Scientist: Our target is a DUF1104 domain-containing protein from Cardiobacterium. The site is mostly helical, with nonpolar side chains, several charged ones and a short loop. The binder is a nanobody, and both chains are numbered sequentially rather than by an antibody scheme.

The target sequence is: MKKLLQIPLAVILLASVNAYAEDLAASKALILEAAKETMQELQKDTDGKKPTPEAVGKKLMAKLRARMDDFKKAYESDCVSAHGKDKAKECKCFIEKTDFDETLKQLEQQMLNKDQRDEIQKQMGEKENEIKRACNL

The starting nanobody is: QWQLVESGGGLVQAGGSLRLSCTASGFTFRPFLMGWYRQTAGNEREWVAFIIDDTVTTYADSVKGRFTISRDNAKNTVYLQMNSLKPEDTAVYYCATFVFTRRLAYSYWGQGTPVTVSS

Predicted complex (target, then binder):
């Protein structure tokens, strides 16, 4: 039998987990929009600059930083979608307690420091869970 | 952890075709952006084609019209159909991916699959 997405966790598997991960639709939509802009700009670059994965990532990160307020709104919307409208206050608490500048910095560090990537991801997940607990999520 | 595995490279005469495949395995999340780079001896890697999710494709000018990138999300596989191959397309072709979510941002490269186009 295939794993059938025996993937546990996080993003996994069966409808509830996969739907949860895939239903982060507002933040995914914002990231996809920024990525389309990034690729369109890199496609127009005729001076010989080549879009390495690092260059794509840096440009994408810069676009997300420029749209920080939209990024926060997308996170809040995704929180409500994931937890339900009756958790709107808790989601607002989550956004207020999340350090988005640090979050974007940690994402950038994951791209630049491959050796530290797993540890940074672990730290980000632990912080997110701590904030969720503090906000009754 | 997760891996990228390329296949489909080989020797082909100019004017011929090859189809490269790259399968992502061991992933907890589906890769956000997948694509192909190529490298000739002594040069930096140059991009060839990218696909974002399954909706946006882009190509280097040198391959536009001859190469087509596509993706099978059910198999976590990206393909590069290479038609009308030229000796200048001779290179090692690497699959690359970016994973970018609210908690993960990193890139991976495969081991590469060599393509040789003879005149």

Colleague: Every structure here, and the effect of every mutation, is computed rather than measured. Each round is compared with the parent, the best design up to that point.

Scientist: Is the nanobody a worse binder after Phe29→Tyr/Val56→Leu?

Colleague: No, it is predicted to bind better, and it becomes the parent. In CDR2, Val56 only grazes target Lys36, while the longer leucine rests against it. Neither ring at CDR1 position 29 holds a steady contact. The nanobody also shifts, and its Ser107 gains a hydrogen bond to target Glu54, so neither mutation can take the credit alone.

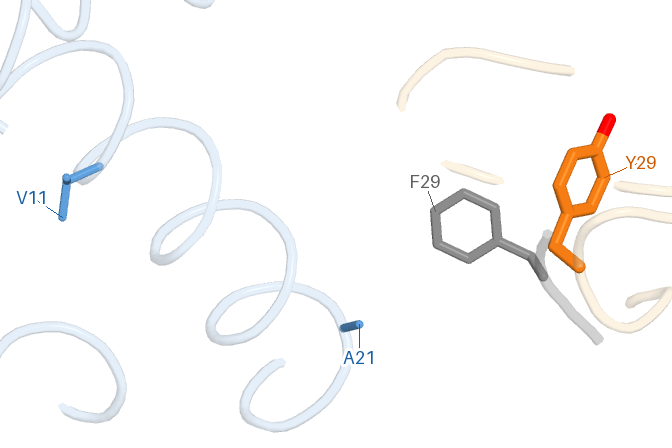
Phe29→Tyr with target Val11 and Ala21, showing the old side chain in gray, the new one in orange and target residues in blue. The close-ups each come from a single predicted structure, whose polar contacts are dashed; the description keeps to bonds found in a majority of the models.

Scientist: After Phe98→Val/Tyr106→Phe, does it bind more or less avidly?

Colleague: Apparently neither; modelled binding looks unchanged, so the parent stays. In CDR3, Phe98 lies against target Gly57 and Met111, whereas valine meets target Pro53 in a shifted pose. Either ring at 106 leans on target Arg117, which suggests the hydroxyl adds little.

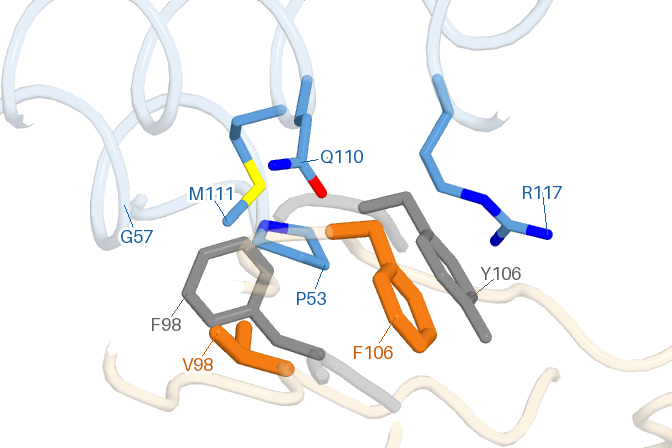
Phe98→Val/Tyr106→Phe with target Pro53, Gly57, Met111 and Arg117.

Scientist: Could Thr58→Pro/Phe100→Asn boost binding?

Colleague: No, it is expected to reduce binding, and we drop it. In the parent, CDR2 Thr58 hydrogen-bonds to target Gln43, and CDR3 Phe100 nestles among target Leu60, Met61, Leu64 and Leu107. The variant cannot be placed reliably. Proline has no hydroxyl and asparagine is a poor match for a greasy surface, so either could be responsible.

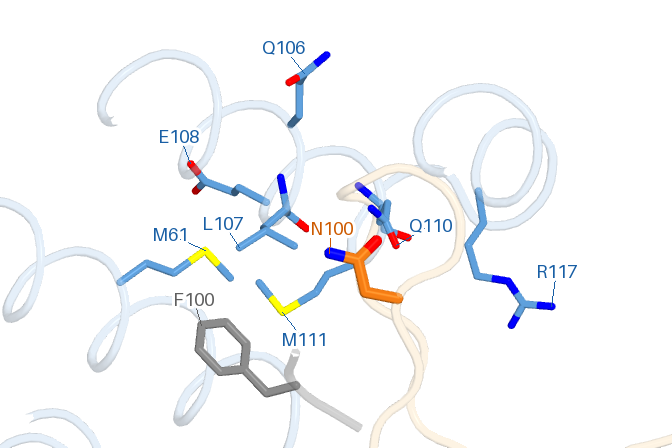
Phe100→Asn laid onto the parent's pose, with target Met61, Leu107 and Met111.

Scientist: What does Leu56→Ser/Arg103→Ser do to binding?

Colleague: It weakens predicted binding, so the parent stands. Ser56 loses the contact with target Lys36. In CDR3, Arg103 forms a salt bridge with target Glu128, lies against Gly125 and hydrogen-bonds through its backbone to Gln110, while serine merely brushes that area. The pose shifts and the framework picks up salt bridges to target Lys50 and Glu54, apparently without making up the loss.

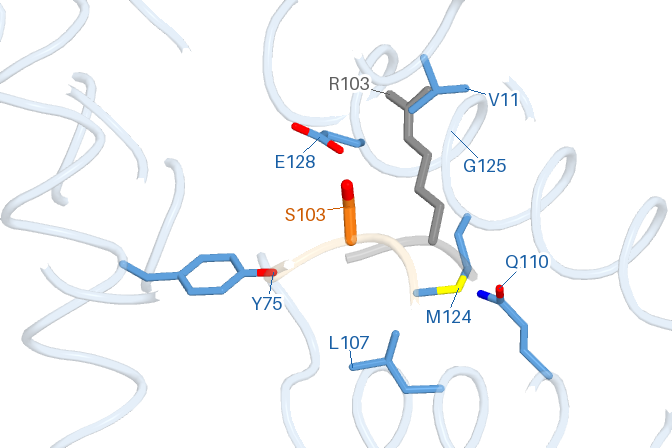
Arg103→Ser with target Gln110, Gly125 and Glu128.

Scientist: Leu104→Asp: good idea or bad idea for binding?

Colleague: Neither, really. Computed binding holds steady, and we keep the parent. This CDR3 leucine sits against target Gln121, and aspartate hydrogen-bonds to the same residue, plausibly an even trade.

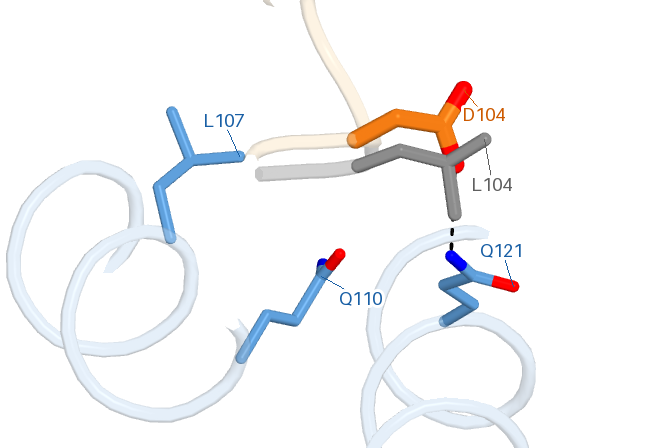
Leu104→Asp with target Leu107, Gln110 and Gln121.

Scientist: Does Leu104→Ala make a worse binder than the parent?

Colleague: No, a better one by prediction, and it is the new parent. Alanine gives up leucine's packing and only skims target Leu107, Gln110 and Gln121. The pose shifts, bringing binder Phe32 against target Ala35. Alanine's own contacts don't explain the gain, though a side chain smaller than leucine or aspartate may let the loop settle.

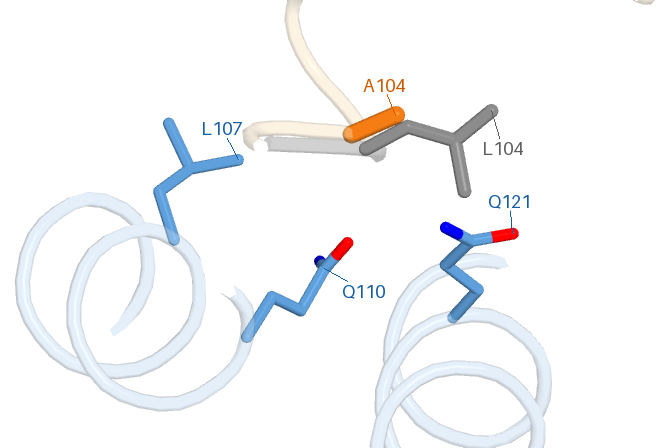
Leu104→Ala with target Leu107, Gln110 and Gln121.

Scientist: With Leu56→Phe, is binding tighter or looser?

Colleague: Apparently neither; it looks unchanged in the prediction, so leucine stays. The ring keeps the contact with target Lys36 and also reaches Met39, but that extra reach brings no clear benefit.

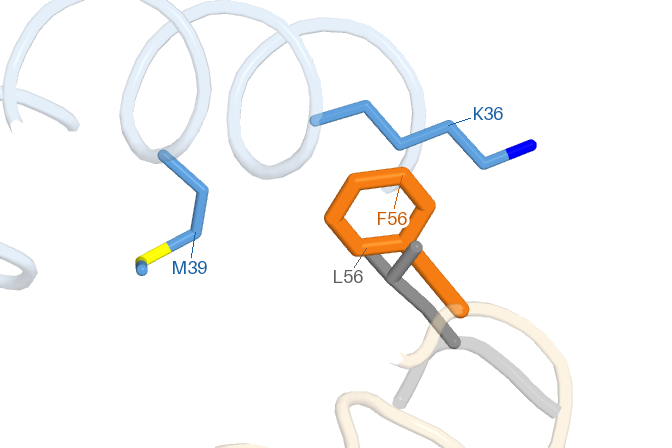
Leu56→Phe with target Lys36 and Met39.

Scientist: Could Arg102→Tyr/Arg103→Trp improve affinity?

Colleague: No, predicted affinity falls sharply, and the pair is discarded. In the parent, Arg102 rests on target Tyr75 and Arg103 pairs with target Glu128. The variant has no trustworthy pose. Bulky neutral rings cannot supply that salt bridge and may crowd the site, but their effects can't be separated here.

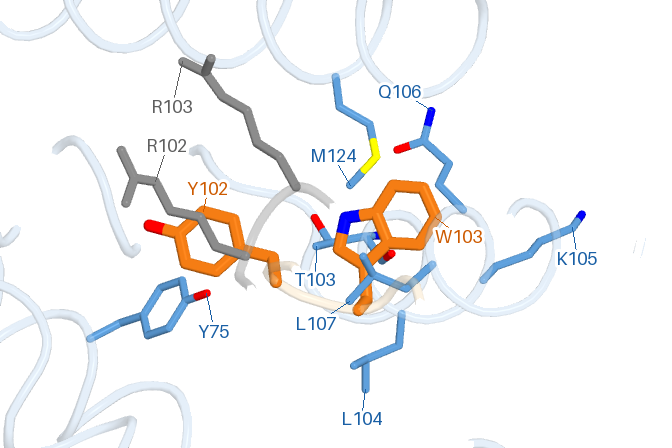
Arg102→Tyr/Arg103→Trp laid onto the parent's pose, with target Tyr75, Leu107 and Met124.

Scientist: What does Asp53→Val do?

Colleague: It greatly weakens modelled binding, so aspartate stays. This CDR2 residue makes a salt bridge with target Lys28 and touches Leu32. With valine, the nanobody's placement becomes uncertain. Valine could suit a neighbouring leucine but offers a lysine no charge, so the lost salt bridge is a likely cause.

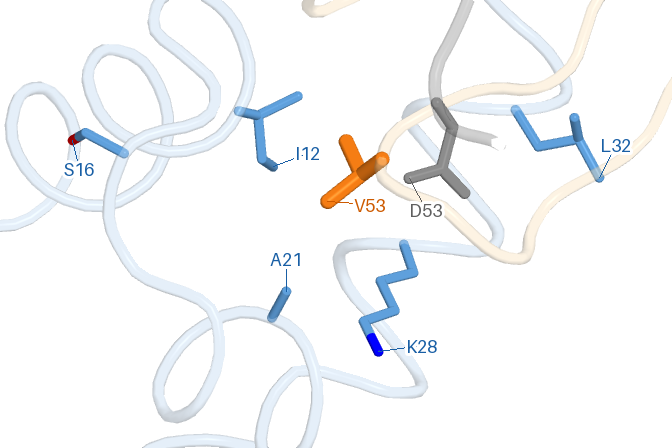
Asp53→Val with target Lys28 and Leu32.

Scientist: Is Arg102→Asn a good or a bad idea?

Colleague: Neither, as predicted binding holds steady, and the parent is retained. Arginine's packing against target Tyr75 gives way to glancing contacts with that ring and nearby target residues, including Met124 and Glu128. Position 102 seems to need neither the length nor the charge.

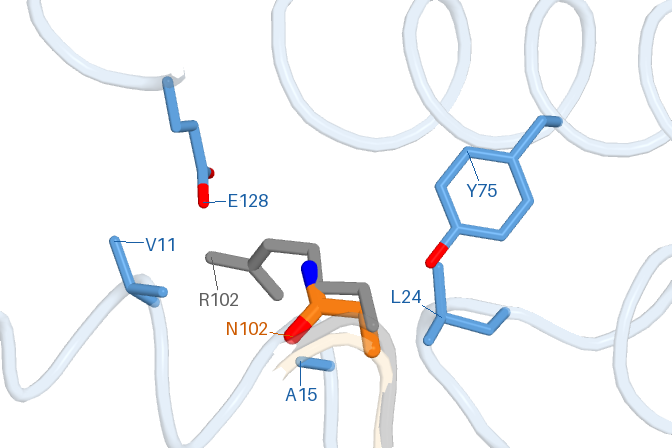
Arg102→Asn with target Leu24, Tyr75 and Glu128.

Scientist: Is the nanobody worse than its parent after Thr58→Ser/Phe100→Asp?

Colleague: Yes, it is predicted to bind far worse, and neither mutation is kept. No dependable pose emerges. Serine could in principle preserve threonine's hydrogen bond to target Gln43. Aspartate, though, would put a charge where Phe100 meets target Ile31, Leu60, Met61, Leu64 and Leu107. Stripping water from an unpaired charge is costly, which makes it the likelier culprit.

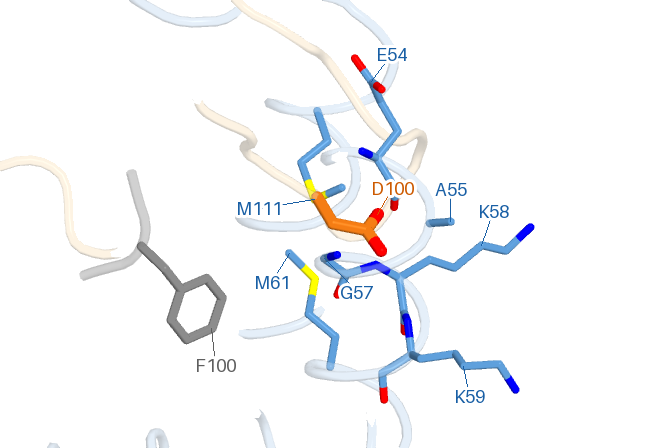
Phe100→Asp laid onto the parent's pose, with target Gly57, Met61 and Met111.

Scientist: After Thr58→Gln/Phe100→Pro, does it bind more or less avidly?

Colleague: Far less avidly, the prediction suggests, so the parent remains. Again the complex is too uncertain to read contacts from. Proline cannot cover the nonpolar patch as phenylalanine does, and it restricts the loop's backbone. Losing the ring would account for all three variants at 100, but each also replaces Thr58, the partner of target Gln43.

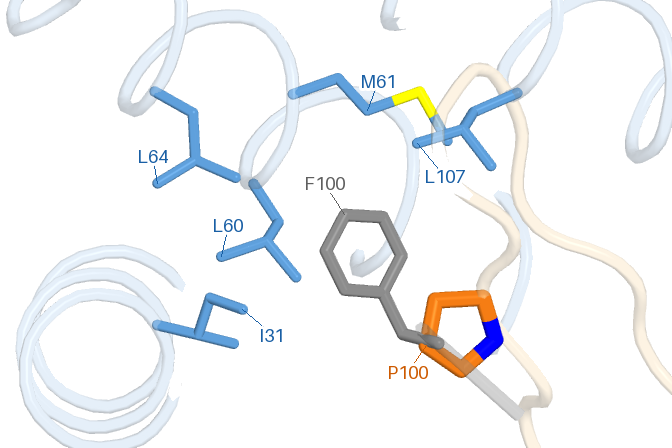
Phe100→Pro laid onto the parent's pose, with target Ile31, Leu60, Met61, Leu64 and Leu107.

Scientist: Could Phe32→Ile/Thr97→Trp boost binding?

Colleague: No, binding is expected to stay level, and we don't carry them forward. In CDR1, isoleucine keeps phenylalanine's contacts with target Ile31 and Leu32 but loses Ala35, so a smaller hydrophobic group seems adequate. In CDR3, Thr97 hardly reaches target Pro53, and tryptophan finds no lasting partner on the target.

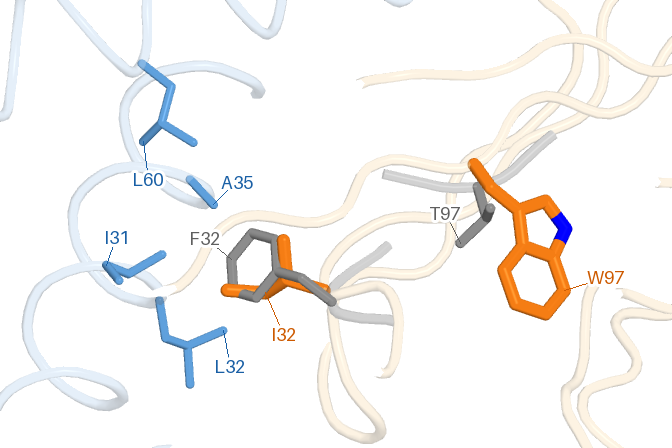
Phe32→Ile/Thr97→Trp with target Ile31, Leu32, Ala35 and Leu60.

Scientist: What does Phe98→Leu/Tyr106→Arg do to binding?

Colleague: It greatly strengthens predicted binding, and this variant becomes the parent. Leu98 keeps the contacts with target Gly57 and Met111 and adds target Val56. Tyr106 simply leans on target Arg117. Arginine does so too, while hydrogen-bonding to that residue's backbone and to target Gln110 and Gln121, and forming a salt bridge with target Asp118. This polar network plausibly outweighs the repulsion between the neighbouring arginines, although either mutation may contribute.

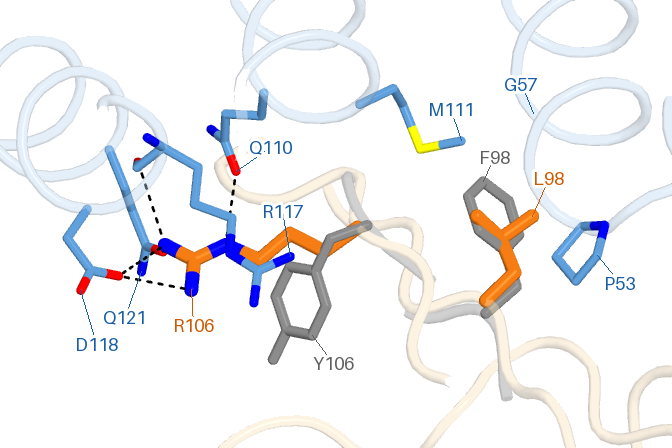
Phe98→Leu/Tyr106→Arg with target Gly57, Gln110, Met111, Arg117, Asp118 and Gln121.

Scientist: And Ser107→Lys, good idea or bad?

Colleague: Bad for predicted binding, which drops steeply, so serine stays. This CDR3 residue sits against target Glu54 and hydrogen-bonds to it. Lysine might look like a natural partner for glutamate, yet the variant has no reliable placement. It is probably too long for a gap that serine already spans.

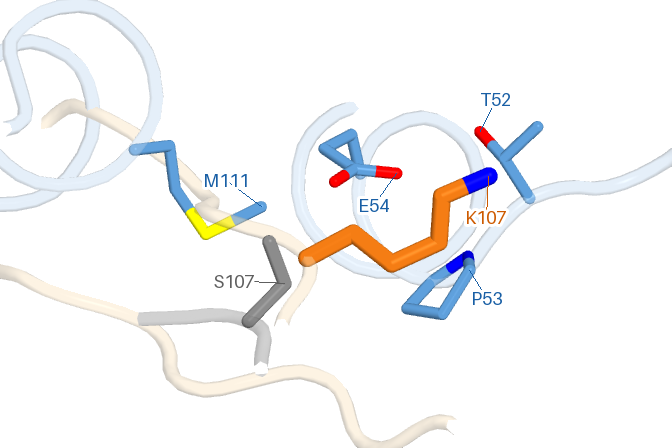
Ser107→Lys laid onto the parent's pose, with target Pro53, Glu54 and Met111.

Scientist: Does Leu98→Val/Arg103→Ala give a worse binder than the parent?

Colleague: Yes, computed binding is far worse, and the parent is kept. The variant's pose is uncertain, but valine may fall short of leucine's target partners, Val56, Gly57 and Met111, and alanine cannot pair with target Glu128. Valine at 98 is tolerated in an earlier pairing, while every variant lacking Arg103 fares worse. That points toward position 103 without isolating it.

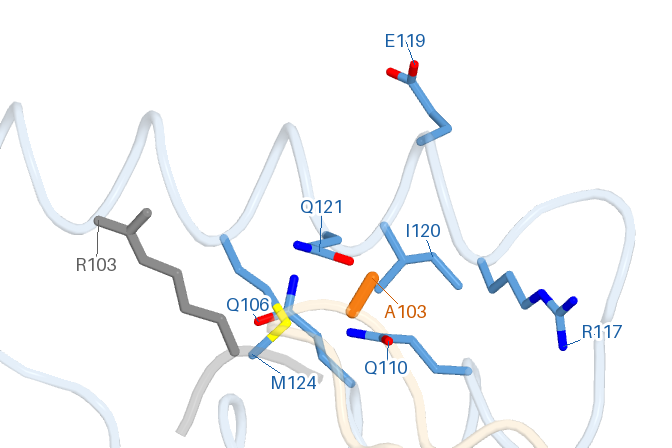
Arg103→Ala laid onto the parent's pose, with target Gln110, Gln121 and Met124.

Scientist: Which design ranks highest overall?

Colleague: The one carrying Phe29→Tyr/Val56→Leu/Phe98→Leu/Leu104→Ala/Tyr106→Arg. It is predicted to bind far better than the start, and its interface is modelled with confidence.

Its sequence is: QWQLVESGGGLVQAGGSLRLSCTASGFTYRPFLMGWYRQTAGNEREWVAFIIDDTLTTYADSVKGRFTISRDNAKNTVYLQMNSLKPEDTAVYYCATLVFTRRAARSYWGQGTPVTVSS

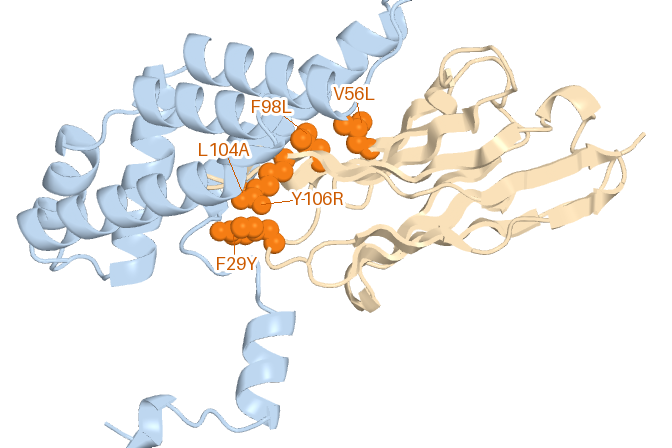
The whole final complex, with the target in pale blue, the binder in pale orange and side chains that differ from the start as orange spheres.

Scientist: So what does this target want from a binder?

Colleague: The predictions favor hydrophobic packing combined with well-placed polar groups. Binder Phe100 covers target Leu60, Met61 and Leu64, binder Leu98 meets target Val56 and Met111, and framework aromatics lie along target Pro51 to Pro53. Arginines at binder positions 103 and 106 reach target Glu128 and Asp118, respectively. The preferences at 98, 100, 103 and 106 all come from paired mutations, whereas single mutations support aspartate at 53, alanine at 104 and a small hydrogen-bonding serine at 107.

There appears to be more freedom elsewhere on the binder, with phenylalanine or isoleucine at 32, leucine or phenylalanine at 56, and arginine or asparagine at 102. The predictions argue against polar residues or proline at 100, giving up the charge at 53 or 103, and placing a long lysine at 107 just because the target offers an opposite charge nearby.